Target, (4S)-4-hydroxy-5-phosphonooxypentane-2,3-dione isomerase: MFAVVVTLNFDPATEDEFMPLMRENVRATFHNEPGCHQFDLCTDPDRPGEVFLYETYEDAAAFQTHLKTPHFLAFDAAVQHLVTGRDVRTFVNVSAHPNPNAATQ

Starting minibinder: SLRKRVEFETIIVKDKKGNEHQVTFLAVLKVRGDEIILRVILVNQEGEVLEFRKELKSEKDYDKEVQNAIDSYMEKVYDN

A model of the two together, with the target as the first chain:
């Protein structure tokens, strides 16, 4: 399992432009990439103009595949003029703890 | 007020030689009062990205202008 942790910043005044594009990227990633296992989009009202993404992939190669997908490349180009800050960290070791409540659904 | 339309599609398009290509586009229509701005971002499977931007006179021109962007992409990437 390969984890990717992303913080993106944007001008809060452009939220109505940025957020629909980000939601489409999340949807397209799940729909088109079997190698993506988790893609959480996190926001906090006390920190407007910030999104936090927690992504997990089968492995590093699956993440490299994600970066080359047409839907990611289109998203990246679409938001390039809106992004004011970006921090990306990757982790090759992930110790996931299964949620026992999810097993009963 | 501000209104947006986002369309994301994967299509098959033929070049002048008849070869088929898979092309993905992201079309963003932004409407604010009388101002109508269309952005069309196109990408092929080789990762070649181009963006086309145009101010429209009417929302009715959307389908035509998306097709114009697709045609321009094919000309620049394949039929040049």
């Amino acid at each position: 399992m390969f984890a990717v942790v992303v913080t993106l910043n944007f001008d809060p005044a452009t939220e109505d432009e940025f957020m629909p594009l980000m939601r489409e990227n999340v949807r397209a990633t799940f729909h088109n990439e079997p190698g993506c296992h988790q893609f959480d989009l996190c926001t906090d009202p006390d920190r407007p103009g910030e999104v936090f993404l927690y992504e997990t992939y089968e492995d590093a190669a699956a993440f490299q595949t994600h970066l080359k997908t047409p839907h990611f490349l289109a998203f990246d180009a679409a938001v390039q003029h809106l992004v004011t800050g970006r921090d990306v960290r990757t982790f090759v070791n992930v110790s996931a703890h299964p949620n026992p409540n999810a097993a009963t659904q | 007020s501000l209104r947006k339309r986002v369309e994301f599609e994967t299509i098959i398009v033929k070049d002048k030689k008849g070869n088929e290509h898979q092309v993905t586009f992201l079309a963003v229509l932004k409407v604010r009062g009388d101002e109508i701005i269309l952005r069309v971002i196109l990408v092929n499977q080789e990762g070649e990205v181009l963006e086309f931007r145009k101010e429209l006179k009417s929302e009715k021109d959307y389908d035509k202008e998306v097709q114009n962007a697709i045609d321009s992409y094919m000309e620049k990437v394949y039929d040049n």

All structures and binding effects described here are computed predictions, not laboratory measurements.

## Design 1

Binder Arg39 packs against target Ala78 and hydrogen-bonds to its backbone. What does Arg39Val do?

Prediction: Computed binding goes down, and the starting sequence remains the working design. The binder cannot be placed reliably; valine may be too short here.

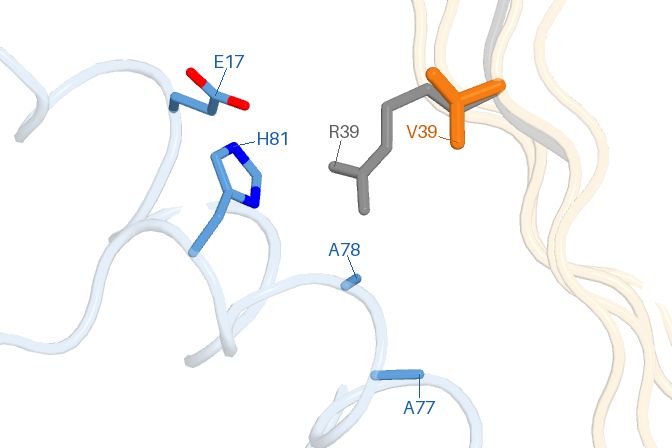
Arg39Val near target Ala78, with the old side chain gray, the new orange and target residues blue. These views use one predicted model apiece and draw its polar contacts as dashes; the description keeps to bonds found in a majority of the models.

## Design 2

What follows from Val6His, where the binder's valine rests on target Leu21?

Prediction: Computed binding holds about level, so valine stays. Histidine grazes target Pro20 and Glu24. Binder Glu7 and Phe8 gain contacts with Glu24, perhaps offsetting binder Lys4's lost salt bridge to target Glu17.

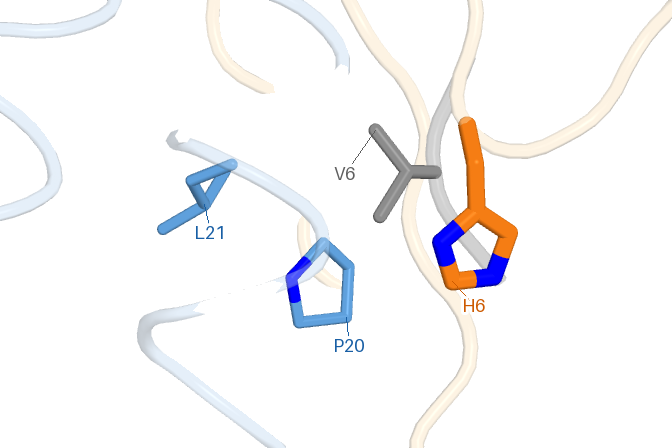
Val6His beside target Pro20 and Leu21.

## Design 3

Binder loop residue Leu2 touches target Asp16. Does Leu2Phe matter?

Prediction: Modelled binding hardly changes, and leucine stays. Phenylalanine meets the same aspartate, which probably offers a ring little extra.

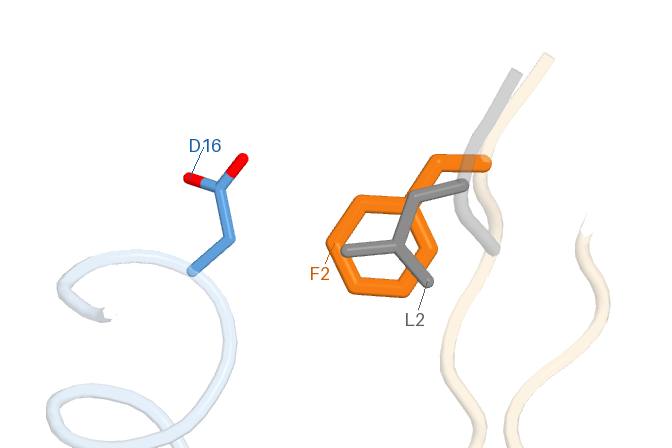
Leu2Phe beside target Asp16.

## Design 4

On binder strand 3, Arg39 contacts target Ala78, Val43 covers target Pro70 and Leu73, and Asn44 grazes Pro70. How do Arg39Pro, Val43Glu and Asn44Thr fare together?

Prediction: Computed binding drops sharply, with no dependable binding arrangement. Proline may disrupt the strand and glutamate may bury a charge, but neither is tested alone.

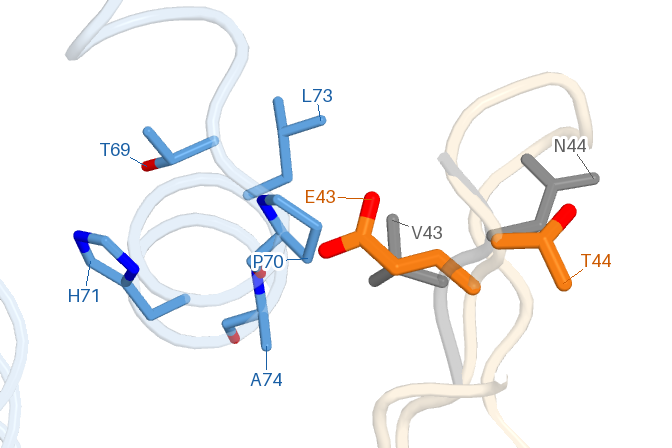
Val43Glu and Asn44Thr overlaid on the earlier pose, near target Pro70 and Leu73.

## Design 5

Phe8, on binder strand 1, lies against target Glu24 and His71. What about Phe8Met?

Prediction: Computed binding goes up greatly, and Met8 enters the working design. It keeps both partners, while binder Val6 gains target Pro20 and Glu24. Replacing a rigid ring with a flexible chain may let the strand settle closer.

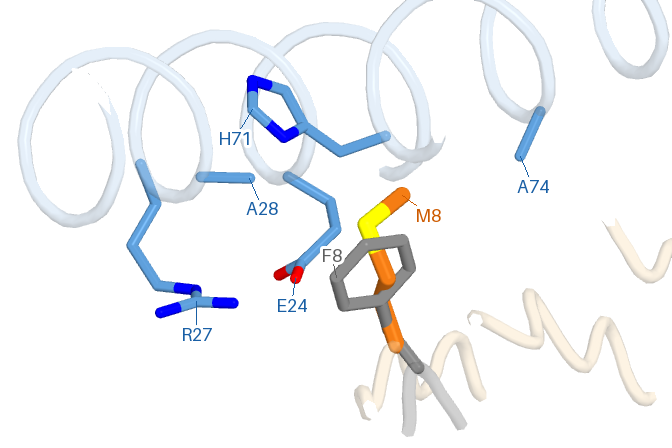
Phe8Met near target Glu24 and His71.

## Design 6

Leu26, on binder strand 2, bridges target Leu21 and Ala74. How does Leu26Ile compare?

Prediction: The edit is predicted to destabilize the complex. Isoleucine trades target Leu21 for Phe75, and binder Ile41 loses target Ala77. Branching next to the backbone may fit poorly here.

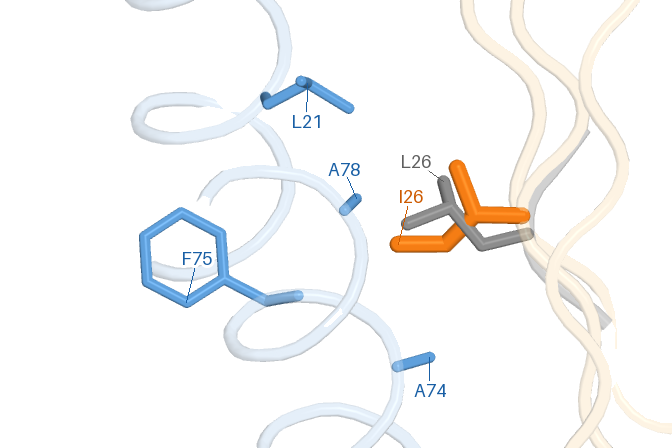
Leu26Ile among target Leu21, Ala74 and Phe75.

## Design 7

What if Leu26Gly removes that binder side chain from between target Leu21 and Ala74?

Prediction: Modelled binding is much weaker, and the binder's placement becomes uncertain. Glycine probably leaves a hole in the hydrophobic packing.

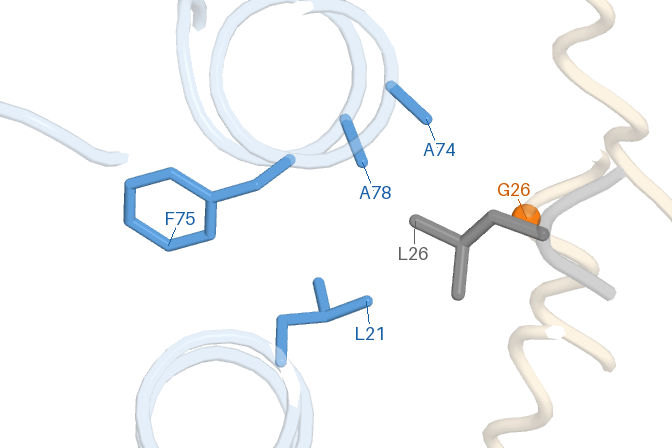
Leu26Gly facing target Leu21 and Ala74.

## Design 8

Binder Met8 touches target Glu24 and His71, binder Lys30 salt-bridges target Glu17, and binder Val49 skims target Leu73 and Ala77. What do Met8Trp, Lys30Asn and Val49Tyr do?

Prediction: Computed binding falls steeply, leaving no trustworthy pose. Aromatic crowding or the removed charge could each contribute.

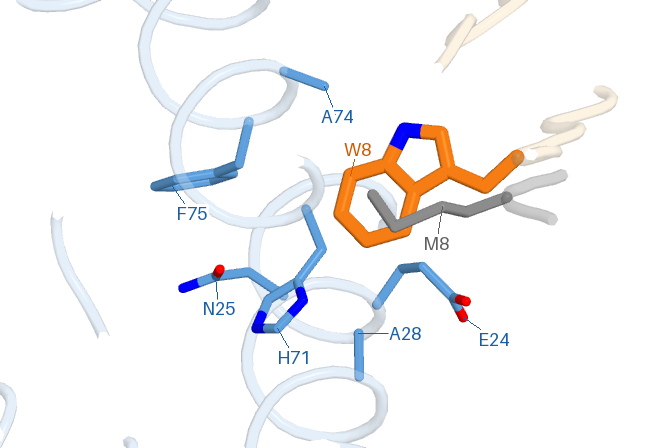
Met8Trp near target Glu24 and His71.

## Design 9

How does Leu26Met affect the binder's contact with target Leu21 and Ala74?

Prediction: Expected binding is similar, so leucine stays. Methionine touches target Glu24, Ala74 and Phe75, while binder Val28 takes over Leu21, which may compensate.

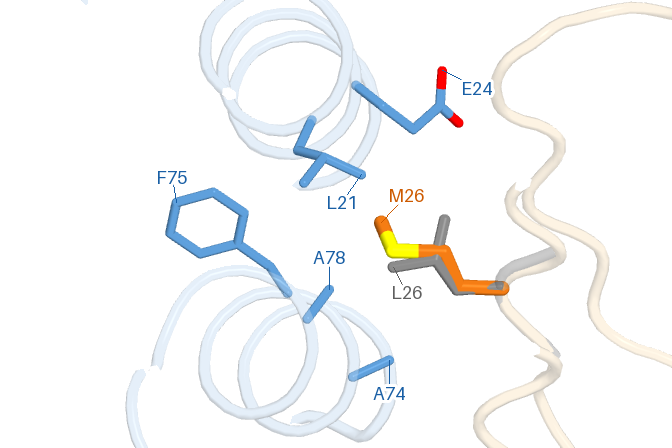
Leu26Met among target Leu21, Glu24, Ala74 and Phe75.

## Design 10

Val49, on binder strand 4, only just reaches target Leu73 and Ala77. What comes of Val49Leu?

Prediction: The edit is predicted to stabilize the complex and joins the working design. Leucine packs against both nonpolar helix residues, its extra length probably closing a gap.

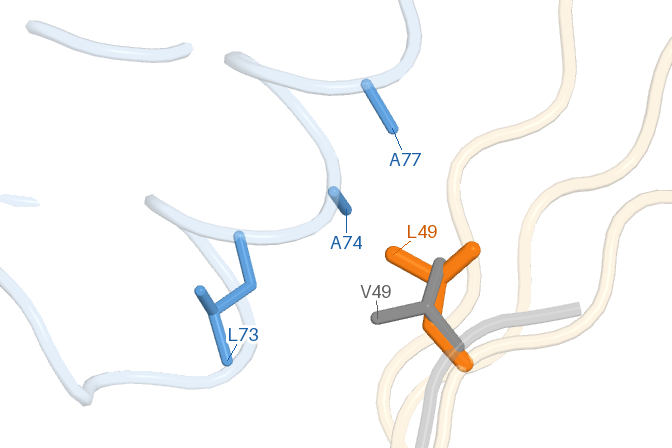
Val49Leu beside target Leu73 and Ala77.

## Design 11

Binder Val6 contacts target Pro20, Leu21 and Glu24; binder Met8 meets target His71; binder Asn44 brushes target Pro70. What about Val6Met, Met8Thr and Asn44Tyr?

Prediction: Computed binding goes down. Thr8 hydrogen-bonds to Glu24, but Met6 loses that partner and Tyr44 makes no lasting contact. Binder Glu7 nears the like-charged Glu24, and binder Leu26 loses Leu21. Repulsion and lost packing may outweigh the hydrogen bonds.

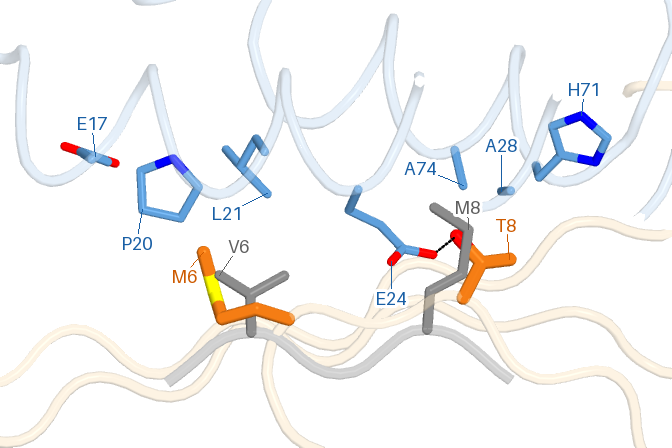
Met8Thr and Val6Met near target Leu21, Glu24 and His71.

## Design 12

Binder Lys4 touches target Asp16 and Glu17, binder Val28 grazes target Leu21, and binder Val31 has no steady partner. How do Lys4Val, Val28Ile and Val31Lys fare?

Prediction: Modelled binding is stronger, and all three enter the working design. Val4 keeps Glu17, Ile28 packs against Leu21, and Lys31 stays unengaged. Covering Leu21 may help, though no edit is isolated.

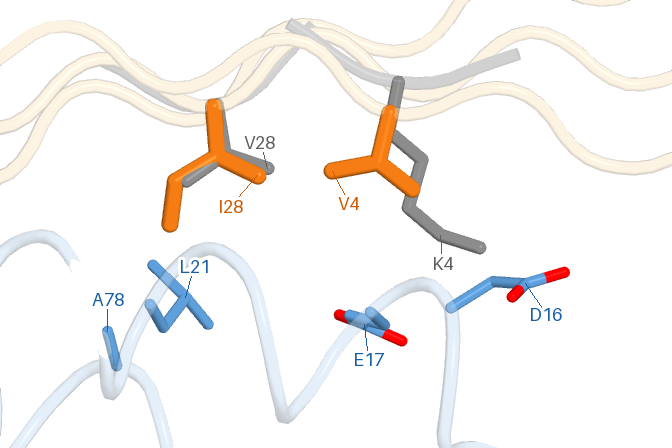
Lys4Val and Val28Ile near target Glu17 and Leu21.

## Design 13

Binder Arg39 now salt-bridges target Glu17 and hydrogen-bonds to target Ala78's backbone. What does Arg39Lys change?

Prediction: Computed binding is roughly unchanged, and arginine stays. Lysine merely brushes target His81. Given valine's result, length or positive charge may matter more than those particular bonds.

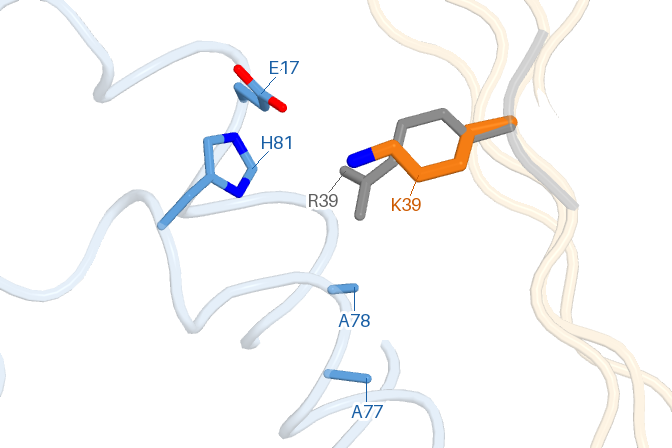
Arg39Lys near target Glu17, Ala78 and His81.

## Design 14

Binder Asn44 lightly touches target Pro70. Does Asn44Ile make a difference?

Prediction: Expected binding is weaker. Isoleucine finds no steady partner, and binder Leu49 loses target Leu73 and Ala77, suggesting an indirect effect.

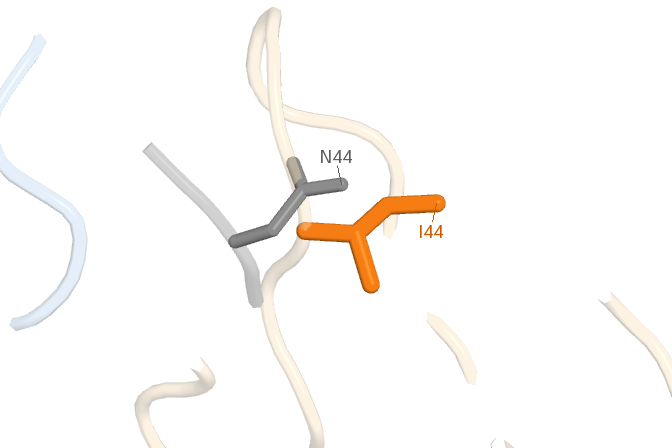
Asn44Ile, with no target residue close enough to draw.

## Design 15

What happens with Val6Leu, where the binder meets target Pro20, Leu21 and Glu24?

Prediction: Computed binding barely moves, so valine remains. Leucine loses Glu24 but keeps both nonpolar partners; this position seems tolerant.

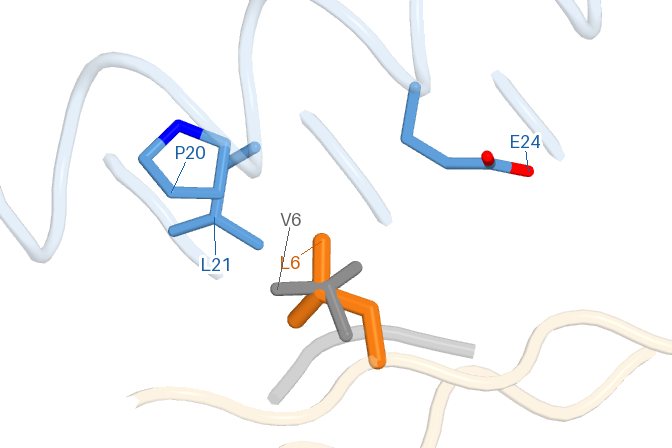
Val6Leu beside target Pro20, Leu21 and Glu24.

## Design 16

Binder Val43 sits against target Pro70, Leu73 and Ala74. How does Val43Trp compare?

Prediction: The edit is predicted to destabilize the complex severely. Tryptophan exchanges target Leu73 for His71, binder Leu26 loses target Leu21, and binder Ile41 and Leu49 lose target Ala77. Its bulk probably wedges the surfaces apart.

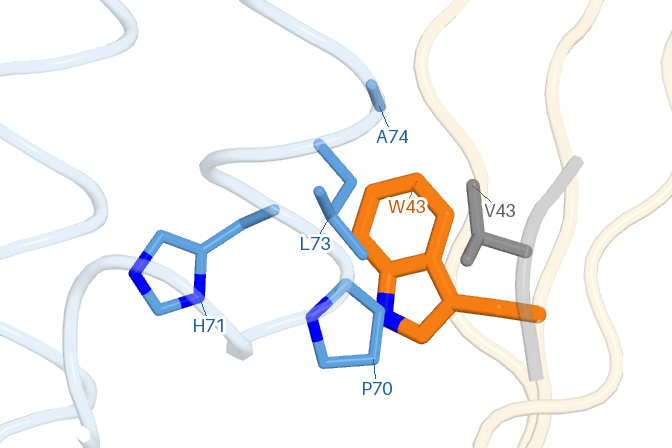
Val43Trp among target Pro70, His71, Leu73 and Ala74.

## Design 17

Binder Leu26 contacts target Leu21 and Ala74; binder Ile41 covers target Ala74, Ala77 and Ala78; binder Asn44 skims target Pro70. What follows from Leu26Val, Ile41Ser and Asn44His?

Prediction: Modelled binding is far weaker. Val26 keeps its partners and adds Ala78, and His44 still skims Pro70, but Ser41 holds no steady contact. Small, polar serine may leave the alanines uncovered, although the other edits could contribute.

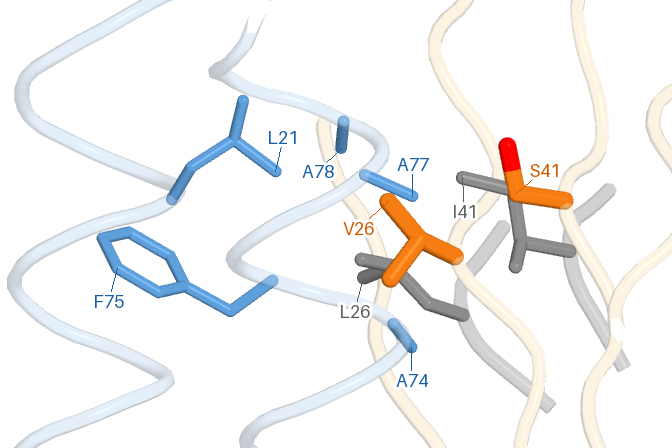
Leu26Val and Ile41Ser near target Leu21, Ala74, Ala77 and Ala78.

## Design 18

Binder Leu26 spans target Leu21 and Ala74, while binder Asn44 and Gln45, the latter in a loop, graze target Pro70. What do Leu26Val, Asn44His and Gln45Val do?

Prediction: Computed binding goes down sharply. Val26 loses Leu21, binder Ile41 loses Ala74, and His44 and Val45 make only glancing contacts. Valine may share isoleucine's awkward branching at position 26, but the edits' effects cannot be separated.

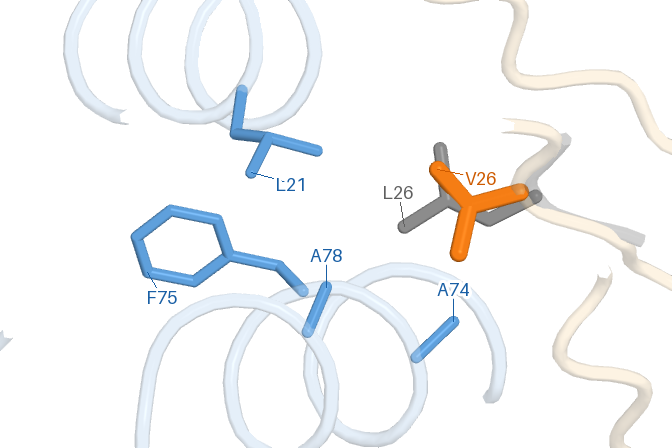
Leu26Val facing target Leu21 and Ala74.

## What does this target want from a binder?

The best design carries Lys4Val, Phe8Met, Val28Ile, Val31Lys and Val49Leu, and its predicted binding is much stronger than the starting minibinder's.

Its sequence: SLRVRVEMETIIVKDKKGNEHQVTFLAILKKRGDEIILRVILVNQEGELLEFRKELKSEKDYDKEVQNAIDSYMEKVYDN

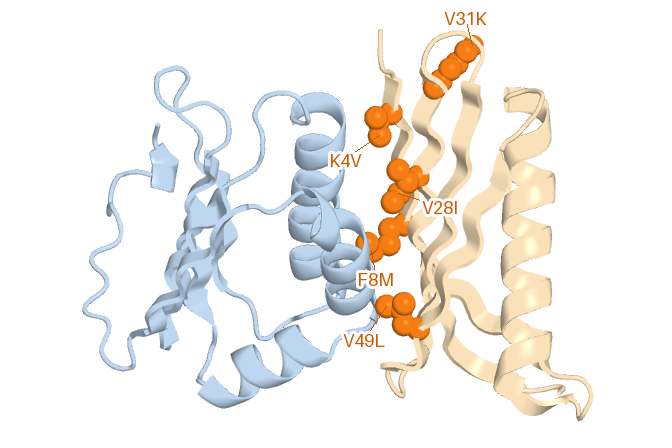
The final complex, with the target pale blue, the binder pale orange and changed side chains as orange spheres.

The predictions favor strands that lay medium-sized hydrophobic side chains across the target's helices. Binder Val6, Leu26 and Ile28 surround target Leu21, while binder Ile41, Val43 and Leu49 cover the target's nonpolar face from Pro70 to Ala78. Flexible methionine is preferred to phenylalanine at binder position 8, against target Glu24 and His71. Binder position 26 suits leucine or methionine, and 49 benefits from leucine's reach. Binder Lys30 and Arg39 pair with target Glu17, and lysine is also tolerated at 39.

In the binder, the predictions disfavor glycine or branching near the backbone at 26, valine at 39, tryptophan at 43 and isoleucine at 44. Polar replacements at 41 and 43 also look risky, though that evidence comes only from combined edits.